Substitutions in a nanobody against Stenotrophomonas Immunity protein 10

The target was Immunity protein 10 from Stenotrophomonas, or possibly one domain of it.

Target sequence: MYTFNASVVFIEDDSHCLVVGLADGADDPSHYLILQSSRNFDEQDIRLGMDRLHLEIGGALQPCYGGLESVVLREVSLELLISGEARKKLGIDGAIEVVLTDVSCRARLDVALAQMCAANGVPFVAERK

Starting nanobody: EVQLVESGGGLVQAGGSLRLSCAASGFIYSTDTWTWYRQAPGKEREWVAAIYFNVLTLYADSVKGRFTISRDNSKNTVYLQMNSLKPEDTAVYYCNVKRGVAPPGGDEYWGQGTQVTVSS

A model of the two together, with the target as the first chain:
């Protein structure tokens, strides 16, 4: 299992992509999670599977495309279930769990993750408070 | 179209400091990732430092504590402050901009490079 406390949360949305990032610090963090849903793909990207959701964590040698099986946004945490293939690429054994140390961003996370997951066919549940 | 121009390289004695600049022309997005790479003669290009989305700064183990990446959005410029330089830091340093963290289809821009030479 890959777990950390996020003190940094960022959501960026522009004409090229939607990005959700969480990290345990801004300067050379020990742990981070970045999800990117790109809006533009060419035929090579599709052949290489890079039209799927980009998933990256700190400490892994490579990101993965696809392999996100579900996302649950809880009151104070974010949980990601990932496929066995994605776990091997990321070098972890288990799910990803991120604790939100500042819940003021939760509503923005809900909106961004709902959009990102819908665009990529990923089950998404946000627990209500 | 984005064009990147590096500057600030030169010859410096070991233990010295240099600051590299990378100025961008064209439109830079908030989701763009700026990265410094370096390449010594006969070696493969290696990742040095990155700044993601104006928020996260990341460093290769070989430069942690010595190098600092920073960004000035008003000038569309990224810097690499290099302190405590060692002869093994000798390389051509390249600035790189990617649309997002992992741009699909090769949406990626490179500068021409600036030479850094560290003498013992």
């Amino acid at each position: 299992m890959y777990t950390f406390n996020a003190s940094v949360v960022f959501i960026e949305d522009d004409s090229h992509c939607l990005v959700v990032g969480l990290a345990d610090g801004a300067d050379d963090p020990s742990h981070y999670l970045i999800l990117q849903s790109s809006r533009n793909f060419d035929e090579q990207d599709i052949r290489l599977g890079m039209d799927r959701l980009h998933l990256e964590i700190g400490g892994a040698l490579q990101p993965c495309y696809g392999g996100l099986e579900s996302v649950v946004l809880r009151e104070v945490s974010l949980e990601l279930l990932i496929s066995g293939e994605a776990r091997k690429k990321l070098g972890i054994d288990g799910a990803i769990e991120v604790v939100l140390t500042d819940v003021s961003c939760r509503a923005r996370l809900d909106v961004a993750l709902a959009q990102m997951c819908a665009a990529n066919g990923v089950p998404f549940v946000a627990e209500r408070k | 179209e984005v064009q990147l121009v590096e500057s600030g390289g030169g010859l410096v004695q070991a233990g010295g400091s240099l600051r590299l600049s990378c100025a961008a022309s064209g439109f830079i997005y908030s989701t763009d990732t700026w990265t410094w790479y370096r390449q010594a003669p006969g070696k493969e290009r290696e990742w040095v430092a990155a700044i993601y989305f104006n928020v996260l700064t990341l460093y290769a183990d070989s430069v942690k504590g010595r190098f600092t990446i920073s960004r000035d959005n008003s000038k569309n410029t990224v810097y690499l402050q290099m302190n405590s330089l060692k002869p093994e830091d000798t390389a051509v340093y390249y600035c790189n901009v990617k649309r997002g963290v992992a741009p699909p289809g090769g949406d990626e821009y490179w500068g021409q490079g600036t030479q850094v030479t560290v003498s013992s």

The site lay across the target's strands, where Phe10, Val19, Tyr32 and Ile34 formed a hydrophobic patch accompanied by acidic Glu12, Asp14 and Glu56. Target loops contributed His16 and the stretch from Gly25 to Pro29. Every structure and every verdict on binding here came from computation, not measurement.

Initially, the nanobody's CDR2 covered the patch and paired backbones with target Ala26 and Asp28. CDR1 lay by target Glu12, Asp14 and His16, and CDR3 reached target Gln36 and His54. Each variant was made from the working design, the best up to that point. Numbering is sequential along each chain, not by an antibody scheme.

1. T57I in CDR2, with R99K and G100Y in CDR3, gave a predicted loss. Binder Ile57 kept the backbone pairing but lacked threonine's hydrogen bond to target Asp27. Binder Lys99 settled against target His16, while Tyr100 only grazed target Gln36. Leaving a carboxylate beside a nonpolar side chain may have contributed, though no substitution was isolated.

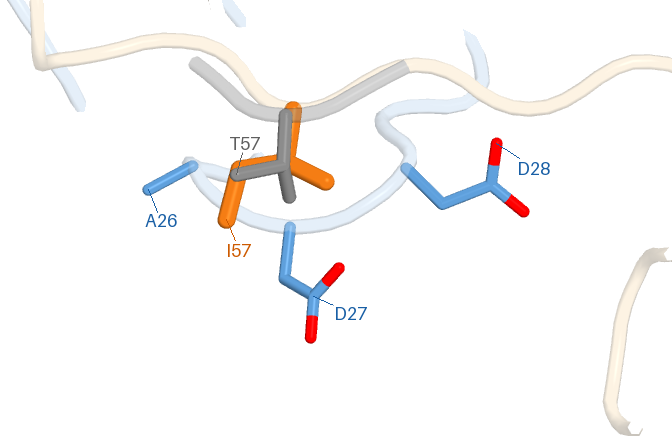
T57I beside target Ala26, Asp27 and Asp28, with the old side chain gray, the new one orange and target residues blue. In every panel, a dashed line is a polar contact in that particular model; the text follows the consensus of the predictions, so the two can differ.

2. With Y29H in CDR1 and Y52R and T57R in CDR2, the modelled interface improved. Binder Arg52 exchanged tyrosine's packing on target Ile34 and hydrogen bond to Glu56 for a salt bridge with Glu56. Binder Arg57 likewise turned the hydrogen bond to target Asp27 into a salt bridge, while His29 retained target His16 but left Asp14. Charge complementarity was the likely benefit, and all three substitutions entered the working design.

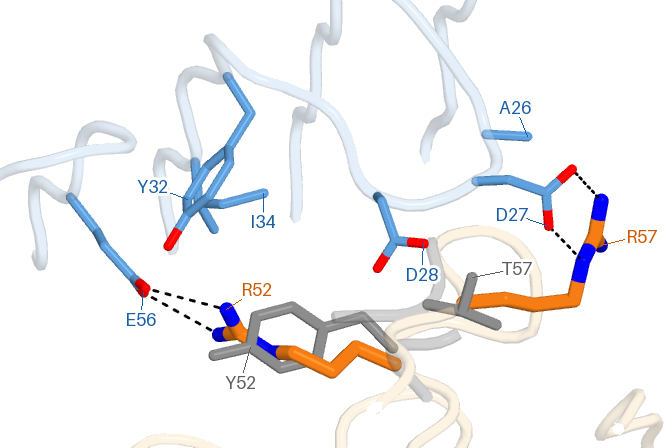
T57R and Y52R with target residues including Asp27, Ile34 and Glu56.

3. H29F, N54I and P103E, one in each CDR, were predicted to be strongly deleterious. Binder position 29 lost target His16, position 103 lost target Met50, and the pose shifted. Binder Ile54, like the asparagine, hardly reached target Glu12. Loosening two loops at once may explain the result.

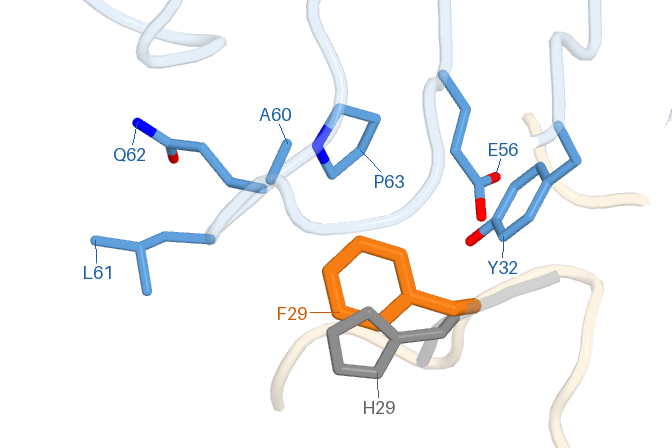
H29F, with the old binder overlaid on the new pose, and target residues including Tyr32, Glu56 and Pro63.

4. The CDR2 substitutions F53I, V55F and R57H produced a large predicted loss. The binder's smaller Ile53 held target Phe10 but gave up Val19 and Ile34, while its Phe55 spread onto target Val8, Gly21 and Ala23. Binder His57 offered target Asp27 a hydrogen bond in place of the salt bridge. The nanobody moved and shed CDR1 contacts, and the added packing apparently did not compensate.

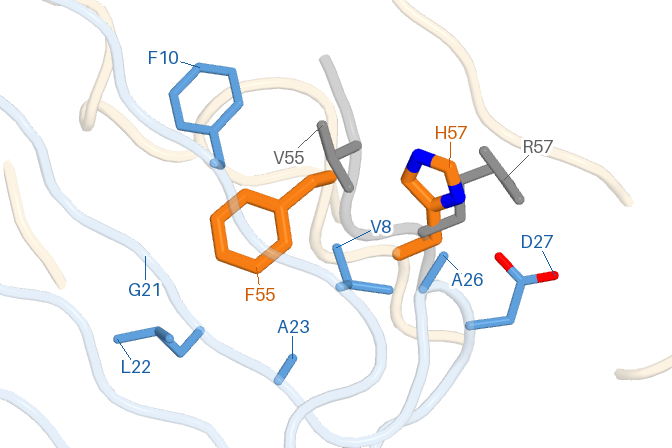
R57H and V55F with target residues including Val8, Phe10, Ala23 and Asp27.

5. R57Y alone was predicted to be damaging. The backbone bonds to target Ala26 and Asp28 survived, but the salt bridge to Asp27 disappeared. Among other small rearrangements, binder framework Lys64 gained a bridge to target Asp28. This variant isolated a preference for arginine over tyrosine here, most plausibly for its charge.

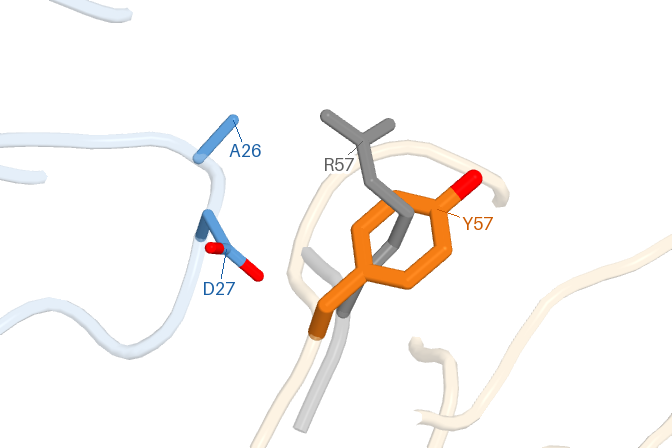
R57Y beside target Ala26 and Asp27.

6. The modelled interface deteriorated sharply with L56Y and R57N. Binder Leu56 had rested on target Phe10, and Arg57 had paired with target Asp27. The variant could not be placed reliably, so there were no new contacts to interpret.

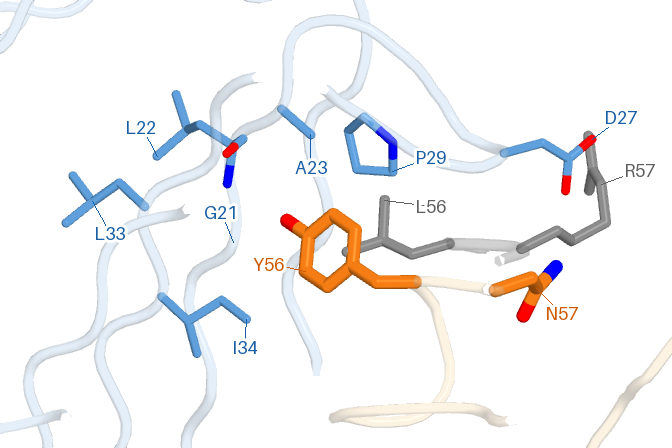
L56Y and R57N with target residues including Ala23, Asp27, Pro29 and Ile34.

7. F53W and N54W were predicted to be highly damaging. Binder Phe53 had fitted against target Phe10, Val19 and Ile34, whereas Asn54 was peripheral. Adjacent tryptophans may have been too bulky, but no dependable pose emerged to show it.

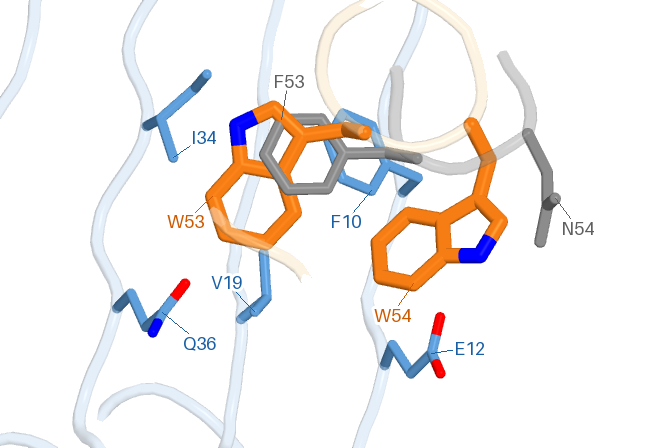
F53W and N54W with target Phe10, Glu12, Val19, Ile34 and Gln36.

8. L56F, P103W and P104S led to a predicted loss. Binder Phe56 reached beyond target Phe10 to Ala23, Pro29, Tyr32 and Ile34, but the new CDR3 residues lost touch with target Met50. Prolines restrict a backbone, so removing both may have loosened the loop enough to outweigh the extra packing.

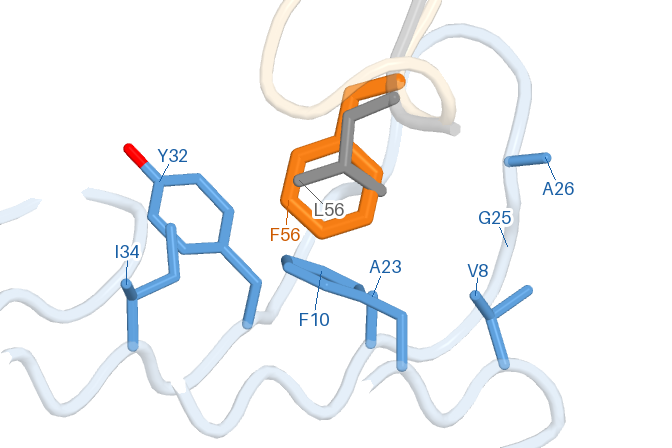
L56F among target residues including Phe10, Ala23, Tyr32 and Ile34.

9. Restoring two starting residues through H29Y and R57T was predicted to be deleterious. Binder Tyr29 regained target Asp14 and hydrogen-bonded to His16. Binder Thr57 hydrogen-bonded to target Ala26 and Asp27 but could not form the salt bridge. As with R57Y, the missing charge was a reasonable suspect.

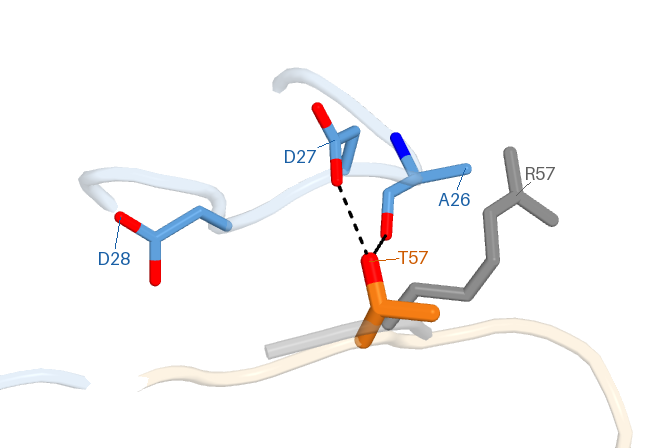
R57T beside target Ala26, Asp27 and Asp28.

10. S30R in CDR1, together with L56V, brought a large predicted loss. Binder Ser30 had hydrogen-bonded to target Glu12, and arginine formed salt bridges with both Glu12 and Asp14. However, the pose changed: binder Val56 lay on target Tyr32, and neither it nor Phe53 packed against target Phe10. New salt bridges seemed a poor trade for that hydrophobic seating.

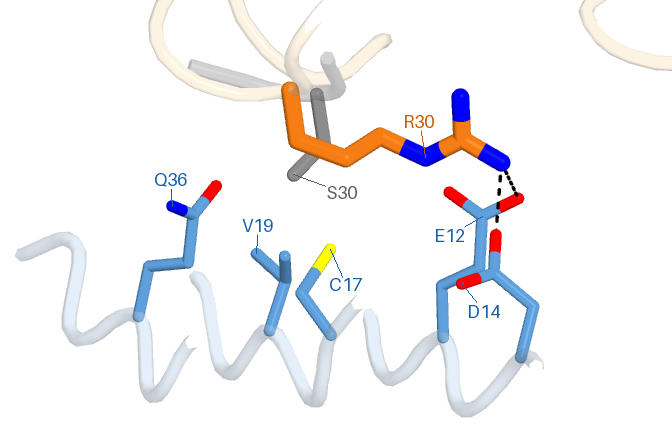
S30R, with the old binder overlaid on the new pose, and target residues including Glu12, Asp14 and Cys17.

11. G105S in CDR3 was predicted to be beneficial. Neither glycine nor serine made a lasting target contact. Elsewhere, binder Phe53 gained target Gln36 and binder Thr31 lost target Cys17. The contacts did not readily explain the gain, although serine may have restrained the loop. Ser105 joined the working design.

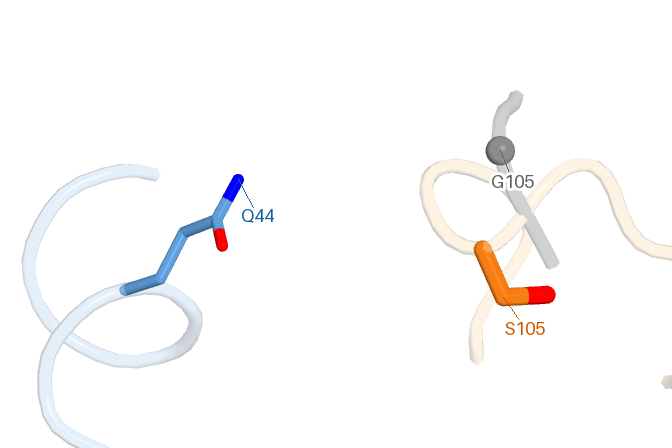
G105S shown with target Gln44.

12. With H29Y, R57T and V101I, the modelled interface deteriorated greatly. The two reversions again restored packing on target Asp14 and removed the bridge to Asp27. Binder Ile101 lay against target Gln36 and His54, without the backbone hydrogen bond that valine had made to target Tyr65. V101I may have deepened the loss seen in variant 9, but the background also differed by Ser105.

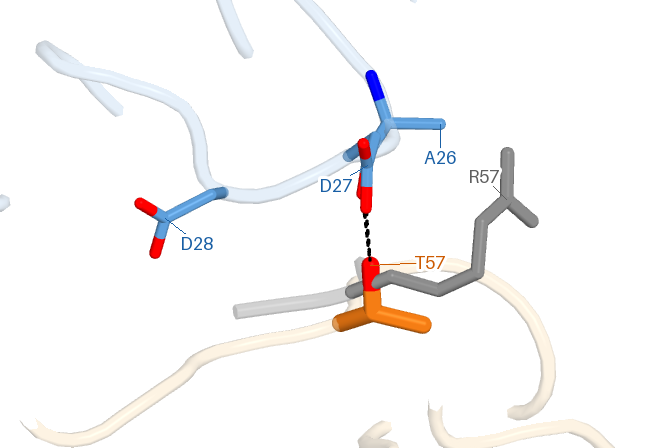
R57T with target Ala26, Asp27 and Asp28.

13. V55I and L56K were predicted to be severely damaging. Both original binder residues had leaned on target Phe10, and the variant had no trustworthy pose. Bringing lysine's charge onto a hydrophobic patch was a plausible cause.

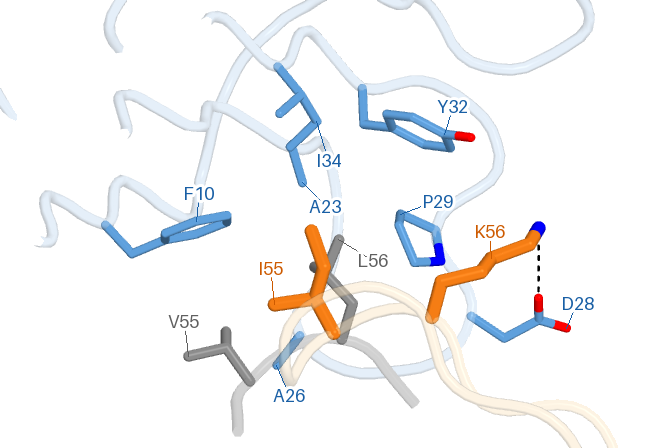
V55I and L56K with target residues including Phe10, Ala23 and Tyr32.

14. L58F and P103L yielded a predicted gain. Binder Leu58 had only skimmed target Asp28 and Pro29, whereas phenylalanine packed against Pro29 and Tyr32, both natural partners for an aromatic ring. Binder position 103 moved from target Met50 and Tyr65 to His16, and binder Ala102 gained target Cys17. Either substitution could have been responsible, and both were carried forward.

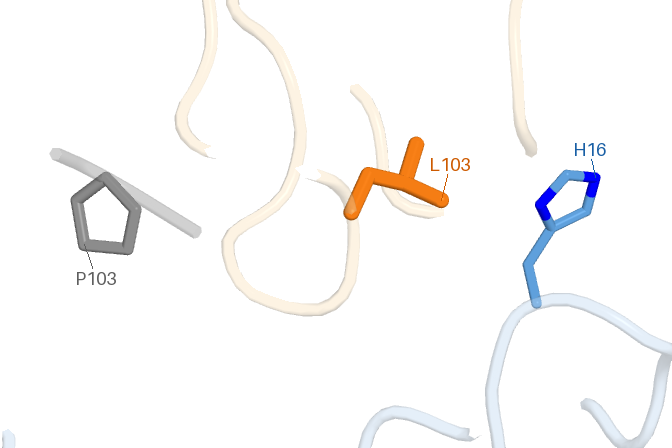
P103L beside target His16, with the old binder overlaid on the new pose.

15. F53W, L56Y and F58Y caused a large predicted loss. The original binder side chains had together covered target Phe10, Val19, Pro29, Tyr32, Ile34 and Gln36. Their larger, more polar replacements may have fitted poorly, but the pose was too uncertain to tell.

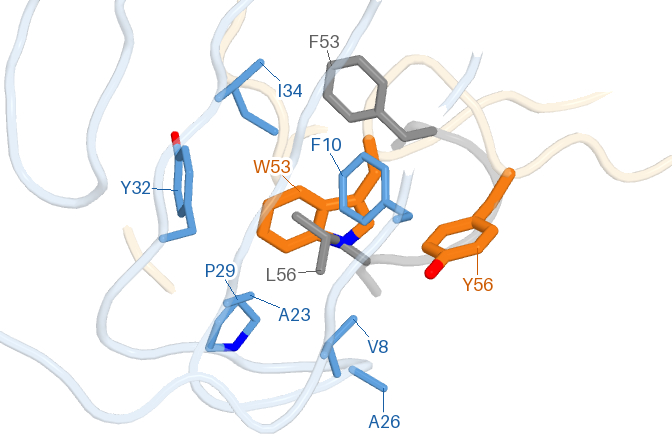
F53W and L56Y with target residues including Phe10, Pro29, Tyr32 and Ile34.

The best design was variant 14, carrying Y29H, Y52R, T57R, L58F, P103L and G105S. Its interface was modelled with confidence and predicted to be far better than the starting one.

Final sequence: EVQLVESGGGLVQAGGSLRLSCAASGFIHSTDTWTWYRQAPGKEREWVAAIRFNVLRFYADSVKGRFTISRDNSKNTVYLQMNSLKPEDTAVYYCNVKRGVALPSGDEYWGQGTQVTVSS

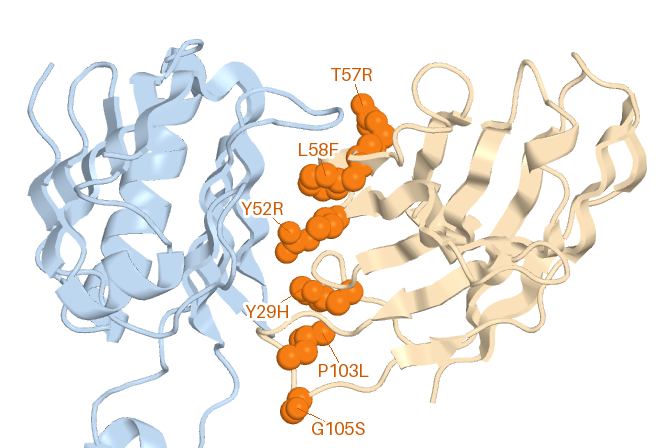
The final complex, with the target pale blue, the binder pale orange and side chains that differ from the start as orange spheres.

The predictions favored a hydrophobic CDR2 with well-placed positive charges. Binder Phe53, Val55 and Leu56 gathered on target Phe10, and binder Phe58 covered target Pro29 and Tyr32. Binder Arg52 met target Glu56, while Arg57, the better-supported choice, bridged to target Asp27 alongside its backbone pairing. At the edges, binder His29 and Ser30 hydrogen-bonded to target Asp14 and Glu12 respectively, Leu103 lay on target His16, and binder Ser105 was preferred to glycine despite making no steady contact.

The predictions disfavored removing the charge at binder position 57. Every variant that altered binder Phe53, Val55 or Leu56 also lost ground, although always alongside other substitutions, so resizing these residues or making them polar looked risky. Extra contacts, even salt bridges, brought no predicted benefit in variants that disturbed the packing around target Phe10.